# Reading a nanobody interface, side chain by side chain

The target is a DUF2845 domain-containing protein from Catenovulum sediminis: MHLRLTFLFFLCFIPTSFAEGFRCKTGQFIKTGDTVKDVIAKCGKPDDKSFKYVEVVKRDKVKKLKQIIWIYKPGKFQFEQHLTIYNRKVTAIERGARIK

The starting binder is a nanobody: QVQLVESGGGLVQPGGSLRLSCAASRSLPFFWESGWYRQAPGKERESVASHFELLPAKYADSVKGRFTISRDNAKNTVYLQMNSLKPEDTAVYYCTTEDFLTFETSWGQGTQVTVSS

Modelled complex:
């Protein structure tokens, strides 16, 4: 009776918060939580940069927060990688347009 | 906002050398790009050299091997060493900085470089 092995495998599955990440032209891997120094050392200067405003509600007041976006283009036929920078760290990585 | 003051321009003969300095009003943080632009009379301003910390400097093709950008962080100063100067290098040279975390850009007042016999 080997039912216990099935339960251990199921109970050992910890849903990971998949860190968003990508591999840049240098072959190095960037993930959320990396510092801006790490990103520069691994992948070099961003290919482009932008910003966006997001609205947050604090004490019933709407405030605009400026989010800095660093854009990397890993290679032809891959997707642009849009890195949200906050407090000198990568807080989010989103795919942008396919690179032609 | 950072204030930039250029110095070191002047008149020089072809084949000569000049060193331009760009003093910043405060230390330049790690995530700044420093650069030199030039503008000849009747021409558009063009990038000459740029440097982002930890990365190799980049140069316009017309100045590669003759010009070298560098910085001295202890003095808050960016340099442009210009060797083997040619008459076509005659221009007003501007120092620039760009903060990649705020997108703030600063420009110096410019310094005249004249290369003629």
């Amino acid at each position: 009776m080997h039912l216990r092995l099935t339960f251990l495998f199921f109970l050992c599955f910890i849903p990971t918060s998949f860190a968003e990440g990508f591999r840049c032209k240098t072959g190095q891997f960037i993930k959320t939580g990396d510092t801006v120094k790490d990103v520069i050392a691994k992948c070099g200067k961003p290919d482009d940069k932008s910003f966006k405003y997001v609205e947050v509600v604090k004490r019933d007041k709407v405030k605009k927060l400026k989010q800095i976006i660093w854009i990397y283009k890993p290679g032809k036929f891959q997707f642009e990688q849009h890195l949200t920078i906050y407090n000198r760290k990568v807080t989010a990585i989103e795919r942008g347009a396919r690179i032609k | 906002q950072v204030q930039l003051v250029e110095s070191g321009g002047g008149l020089v003969q072809p084949g000569g050398s000049l060193r331009l300095s760009c003093a910043a009003s405060r230390s330049l943080p790690f995530f700044w790009e420093s650069g030199w632009y030039r503008q000849a009379p009747g021409k558009e301003r063009e990038s000459v050299a740029s440097h982002f910390e930890l990365l190799p400097a980049k140069y316009a093709d017309s100045v590669k091997g003759r010009f070298t950008i560098s910085r001295d962080n202890a003095k808050n100063t960016v340099y442009l060493q210009m060797n083997s100067l040619k008459p076509e290098d005659t221009a007003v040279y501007y120092c620039t900085t760009e903060d990649f975390l705020t997108f703030e850009t600063s420009w110096g007042q410019g310094t005249q470089v004249t290369v003629s016999s």

Numbering is sequential along each chain, with no antibody scheme. All structures and binding outcomes here come from computation, and none has been measured.

The site mixes hydrophobic side chains with lysines and an arginine, whose positive tips sit on long, nonpolar stems. The binder's first two binding loops, CDR1 and CDR2, meet a target helix carrying Val36, Lys37 and Ile40, along with target loop residues Gly44, Lys45 and Arg88. CDR3 reaches target Pro46 and the strand residues Lys49, Ser50, Phe51, Ile68 and Trp70.

Each design mutates the baseline, meaning the best binder so far, initially the starting sequence.

## Design 1

Might a variant with serine in place of Phe52 and isoleucine in place of Phe103 be expected to bind more poorly?

Result: Yes, poorer binding is expected, and the baseline stays. In CDR2, Phe52 rests against target Ile40 and Lys45; in CDR3, Phe103 covers target Lys49, Ser50, Phe51 and Ile68. The variant cannot be placed reliably, so lost hydrophobic packing is only an inference.

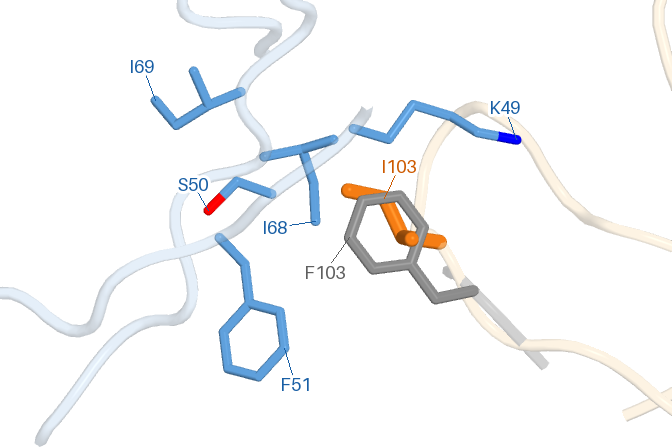
Isoleucine (orange) in place of Phe103 (gray), with target Lys49, Phe51 and Ile68 (blue). Each close-up shows one of several predicted models, with close polar atoms joined by dashes; the description keeps to bonds found in a majority of the models.

## Design 2

True or false: tryptophan in place of Phe52 and glutamate in place of Leu101 would cost some binding.

Result: True, a loss is predicted, and neither is kept. Leu101, in CDR3, lies against target Trp70 and Arg88. Glutamate could pair with the arginine but may suit the aromatic neighbor poorly, while tryptophan may crowd target Ile40. No dependable structure settles the matter.

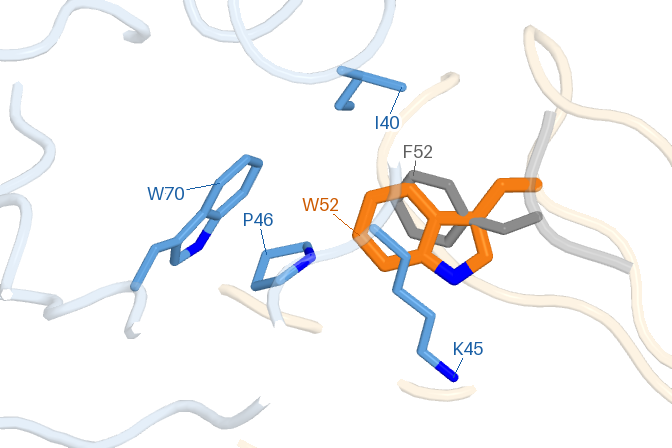
Tryptophan in place of Phe52, with target Ile40, Lys45 and Trp70.

## Design 3

If leucine in place of Phe31 and arginine in place of Phe100 were the only differences from the baseline, would binding remain the same?

Result: No, it is predicted to decrease, so both are dropped. Phe31, in CDR1, touches target Val36, Lys37 and Arg88. Phe100, in CDR3, nestles among target Lys45, Pro46, Lys49 and Trp70. The new contacts are uncertain, but those lysines could repel an arginine.

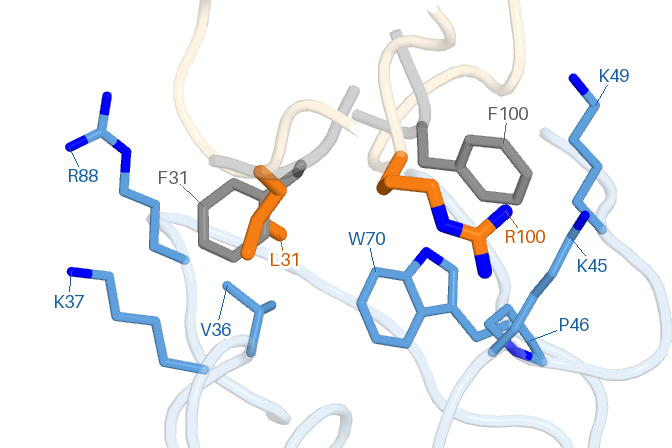
Arginine in place of Phe100 and leucine in place of Phe31, with target Val36, Lys45 and Trp70.

## Design 4

How would binding shift with aspartate in place of Leu55 and leucine in place of Phe100?

Result: It is expected to weaken, and the baseline holds. Leu55, in CDR2, leans on target Gly44 and Lys45. Aspartate gives up nonpolar surface there, and leucine lacks the flat ring that meets target Trp70. Either could matter, though the variant's fit is unresolved.

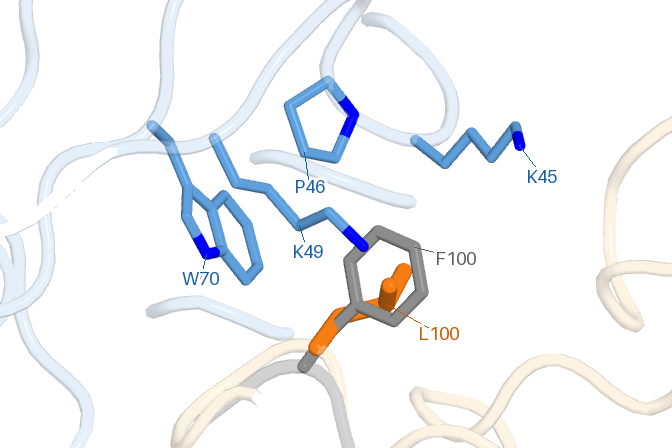
Leucine in place of Phe100, with target Pro46, Lys49 and Trp70.

## Design 5

What is your view: do leucine in place of Phe30 and asparagine in place of Phe100 make the binder stick better?

Result: No, predicted binding worsens, and neither carries forward. Phe30, in CDR1, contacts target Lys37. With no trustworthy model of the variant, we can only suspect that leucine covers that lysine less well, or that small, polar asparagine suits target Pro46 and Trp70 poorly.

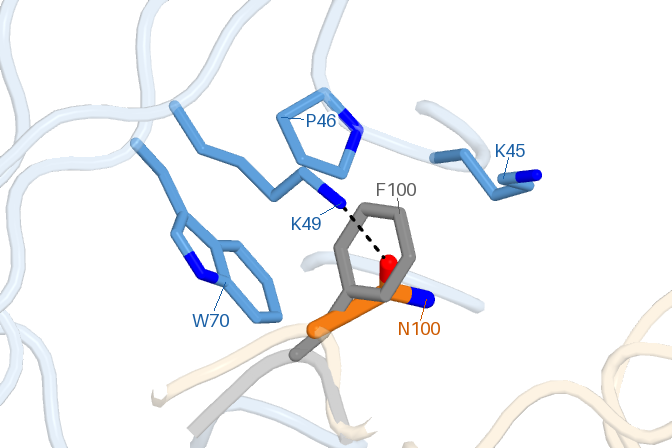
Asparagine in place of Phe100, with target Lys45, Pro46 and Trp70.

## Design 6

Might tyrosine in place of Glu33 and histidine in place of Phe103 be expected to weaken binding?

Result: Yes, weaker binding is expected, leaving the baseline unchanged. Glu33, in CDR1, forms a salt bridge with target Lys45, which neutral tyrosine cannot reproduce. Histidine also brings polarity toward target Phe51 and Ile68. Both are plausible costs, although the new arrangement is uncertain.

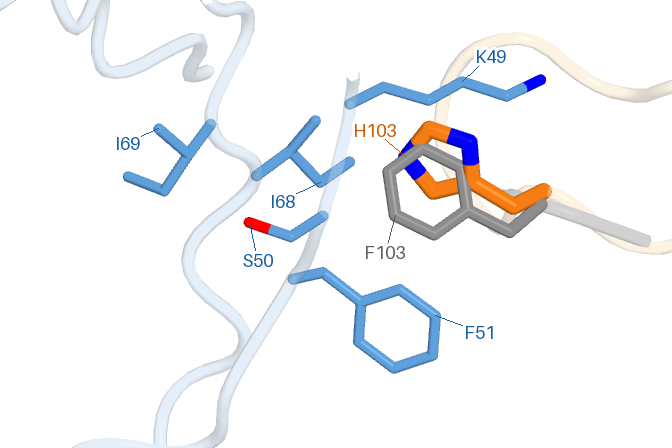
Histidine in place of Phe103, with target Lys49, Phe51 and Ile68.

## Design 7

True or false: tyrosine in place of both Phe52 and Leu55 would cost some binding.

Result: True, the model loses binding, and the pair is set aside. The original residues together cover target Ile40, Gly44 and Lys45. Tyrosines add bulk and hydroxyl groups that may find no partner there, but no reliable complex emerges to show this.

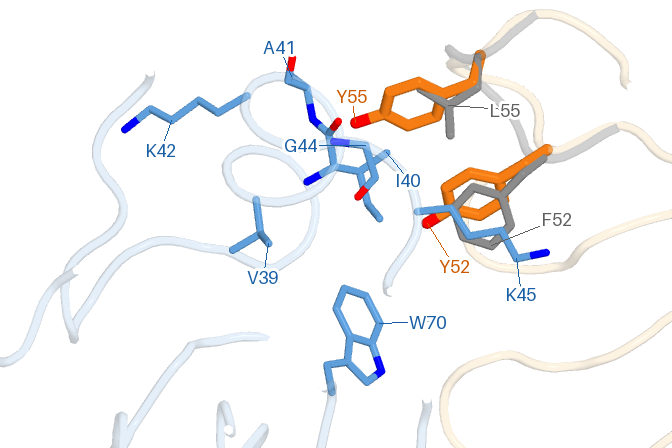
Tyrosine in place of Leu55 and Phe52, overlaid on the baseline pose, with target Ile40, Gly44 and Lys45.

## Design 8

With only leucine in place of Phe100 and alanine in place of Leu101, would binding remain the same?

Result: No, a decrease is predicted, and the baseline stands. Both original side chains touch target Trp70, and both replacements are smaller. Thinner coverage of that tryptophan is a reasonable inference, though the variant's placement is unclear.

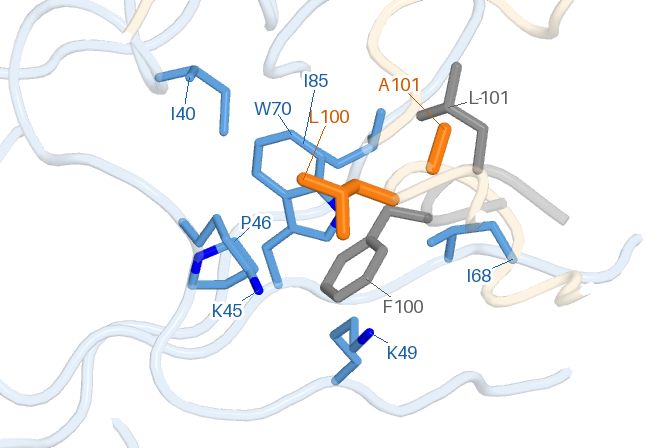
Leucine in place of Phe100 and alanine in place of Leu101, with target Pro46, Trp70 and Ile85.

## Design 9

How would binding shift if the binder took on tyrosine in place of Glu98 and isoleucine in place of Leu101?

Result: It is predicted to weaken, so neither stays. Glu98, in CDR3, lies along target Lys49 and forms a salt bridge with it. Tyrosine removes the charge, and isoleucine's different branching may fit target Trp70 less well. The new contacts cannot be assigned.

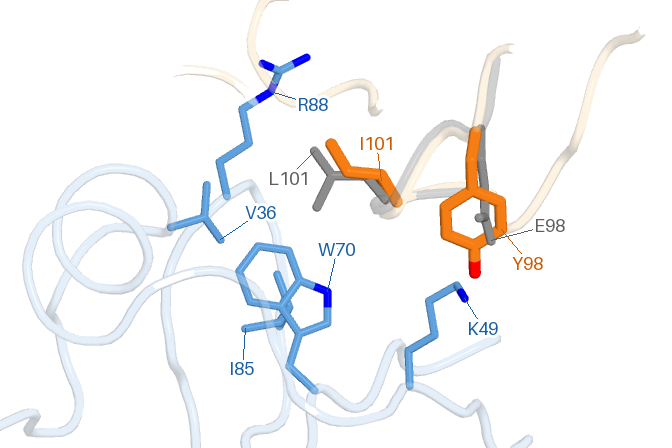
Isoleucine in place of Leu101 and tyrosine in place of Glu98, overlaid on the baseline pose, with target Lys49, Trp70 and Arg88.

## Design 10

Would you say that aspartate in place of Phe52 and leucine in place of Phe100 make the binder stick better?

Result: No, computed binding is worse, and both are discarded. The two original rings share target Lys45. Aspartate might attract its charge, but presumably not enough to repay lost packing around target Ile40 and Trp70. The variant finds no convincing orientation.

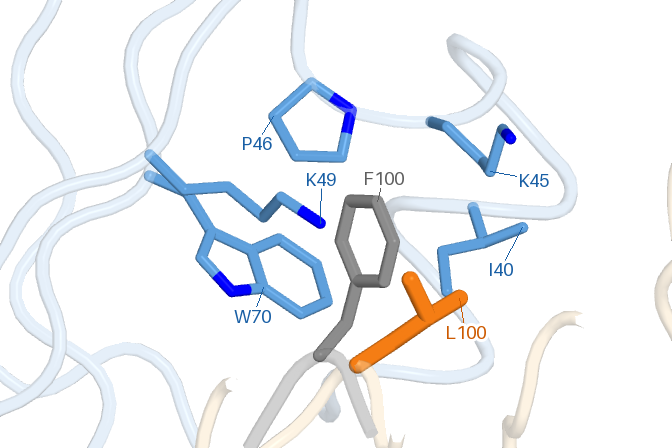
Leucine in place of Phe100, with target Ile40, Lys45 and Trp70.

## Design 11

Might a variant with methionine in place of Phe31 and valine in place of Phe103 be expected to bind more poorly?

Result: No; it is predicted to bind far better and becomes the baseline. Met31 keeps target Val36 and Lys37, leaves Arg88, and reaches Ile40 and Trp70. Val103 retains its predecessor's partners. Binder Thr102 gains a backbone hydrogen bond to target Lys66, while binder Leu101 loses contact with target Trp70 and Arg88.

Flexible methionine may fit the hydrophobic patch more closely, and compact valine may let CDR3 settle differently. Their contributions cannot be separated.

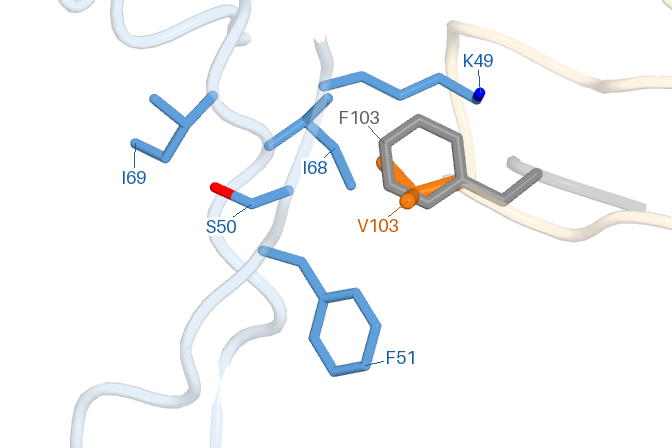
Valine in place of Phe103, with target Lys49, Phe51 and Ile68.

## Design 12

True or false: threonine in place of Leu54 and aspartate in place of Leu55 would cost some binding.

Result: False; predicted binding is about the same, and the baseline is retained. In CDR2, Leu54 only grazes target Lys37 and Ile40, and Thr54 makes no lasting contact. Leu55 covers target Ile40, Gly44 and Lys45, whereas Asp55 just brushes Lys45. Binder Lys58 also comes near that like-charged lysine. These apparent losses do not explain the unchanged outcome.

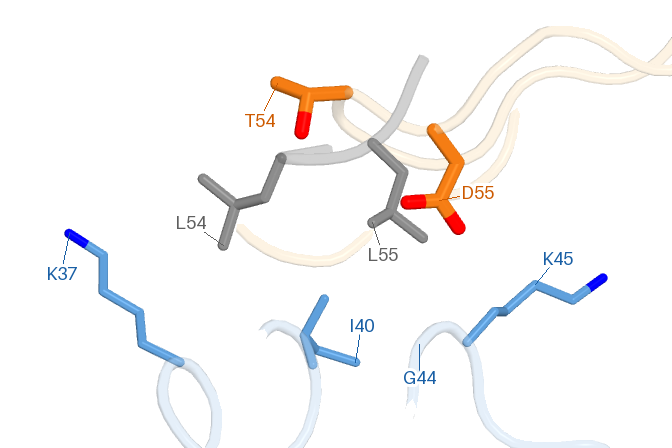
Aspartate in place of Leu55 and threonine in place of Leu54, with target Lys37, Ile40 and Lys45.

## Design 13

If glutamine in place of Glu33 and tryptophan in place of Glu98 were the only differences, would binding remain the same?

Result: No, a large decrease is predicted, and neither is adopted. Glu33 pairs with target Lys45, and Glu98 with target Lys49. Neutral replacements can form neither salt bridge, a likely cost on this positive surface. Tryptophan's bulk may also interfere, but the variant has no dependable placement.

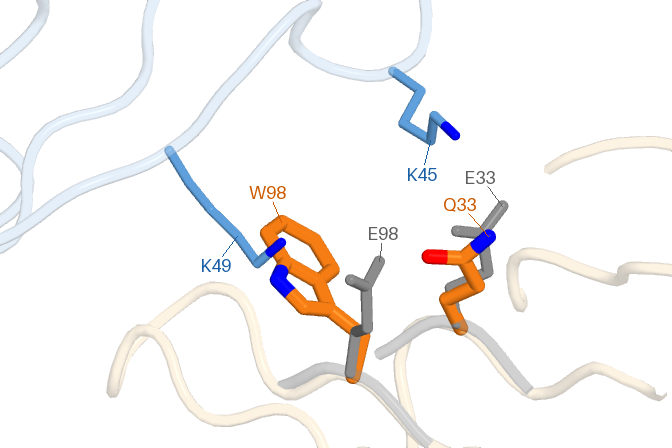
Tryptophan in place of Glu98 and glutamine in place of Glu33, overlaid on the baseline pose, with target Lys45 and Lys49.

## Design 14

How would binding shift with phenylalanine in place of Leu54 and leucine in place of Val103?

Result: It is expected to strengthen, making this the baseline. Where Leu54 skims the target helix, Phe54 lies against its Lys37, Ile40 and Ala41. Leu103 keeps valine's partners, and binder Leu55 loses contact with target Lys45. Fuller coverage of the helix may explain the gain, although leucine's longer reach could contribute.

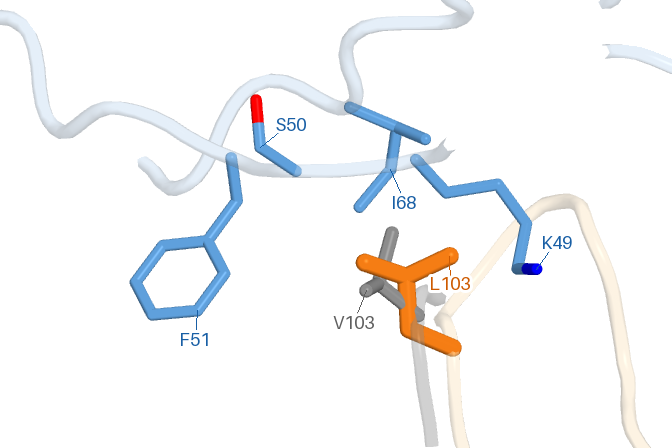
Leucine in place of Val103, with target Lys49, Ser50, Phe51 and Ile68.

## Design 15

What do you think: do tryptophan in place of Met31 and tyrosine in place of Trp32 make the binder stick better?

Result: No, predicted binding worsens, and the baseline stays. Met31 touches target Val36, Lys37, Ile40 and Trp70, whereas Trp31 meets only target Arg88. Binder Phe30 trades target Arg88 for Ile40, and binder Phe54 loses target Ile40 and Ala41, which may account for the decline. Neither residue at position 32 steadily touches the target, so any effect there is probably indirect, through CDR1's shape.

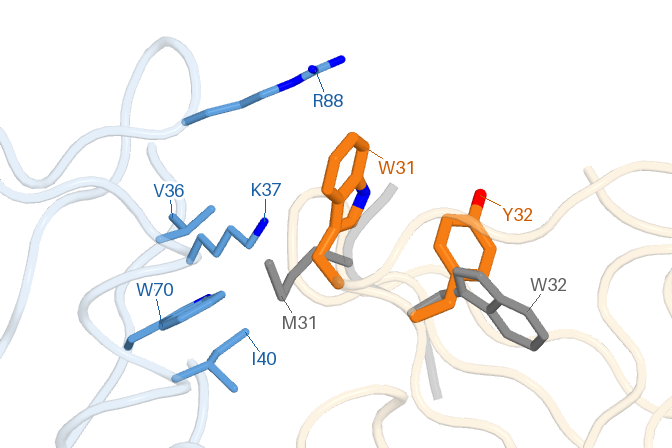
Tryptophan in place of Met31 and tyrosine in place of Trp32, with target Val36, Ile40 and Arg88.

## Design 16

Might tryptophan in place of Met31 and serine in place of Glu53 be expected to weaken binding?

Result: No; better binding is predicted, and both are kept. Trp31 again exchanges methionine's partners for target Arg88, and binder Phe30 trades that arginine for target Ile40. In CDR2, Glu53 has no stable contact, but Ser53 touches target Ile40. Binder Leu55 regains target Lys45, and binder Leu101 regains target Trp70.

This time binder Phe54 keeps its helix contacts, perhaps because small serine lets CDR2 sit closer. Trp31 appears in both a loss and a gain, so the accompanying mutation matters, and its own contribution is unknown.

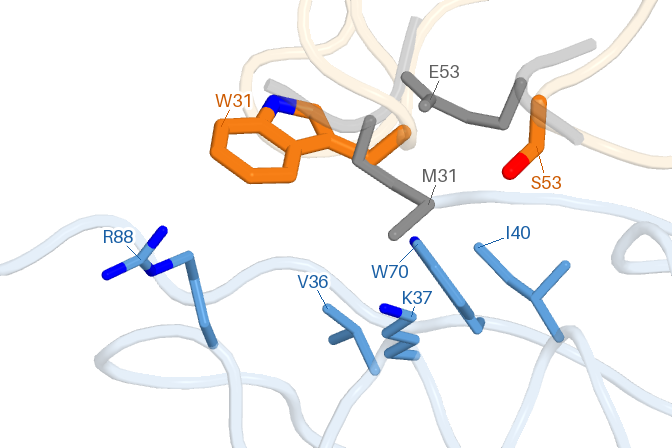
Tryptophan in place of Met31 and serine in place of Glu53, with target Ile40, Trp70 and Arg88.

## What this target wants

Design 16 is the best overall, with a confidently modelled interface and far better predicted binding than the start: QVQLVESGGGLVQPGGSLRLSCAASRSLPFWWESGWYRQAPGKERESVASHFSFLPAKYADSVKGRFTISRDNAKNTVYLQMNSLKPEDTAVYYCTTEDFLTLETSWGQGTQVTVSS

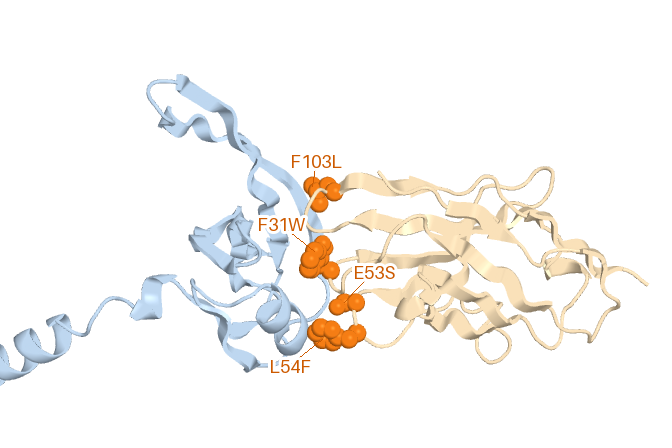
The final complex, with the target pale blue, the binder pale orange and side chains that differ from the start as orange spheres.

The predictions favor hydrophobic coverage combined with well-placed negative charges. Binder Glu33 and Glu98 pair with target Lys45 and Lys49. Binder Phe100 packs against both lysines and target Trp70, to which it also makes a backbone hydrogen bond, with binder Leu101 alongside.

Around target Ile40, they favor the binder's aromatic Phe30, Phe52 and Phe54 with a small Ser53. Binder position 31 can hold methionine facing the helix or, in suitable company, tryptophan against target Arg88. Position 103 needs no ring: valine or leucine covers target Phe51 and Ile68, while neighboring binder Thr102 makes a backbone hydrogen bond to target Lys66. Binder Leu55 appears more negotiable.

The predictions argue against neutralizing those two glutamates or replacing binder Phe52, Phe100 or Leu101. Every design that does so fares worse, although paired mutations leave each individual cost uncertain.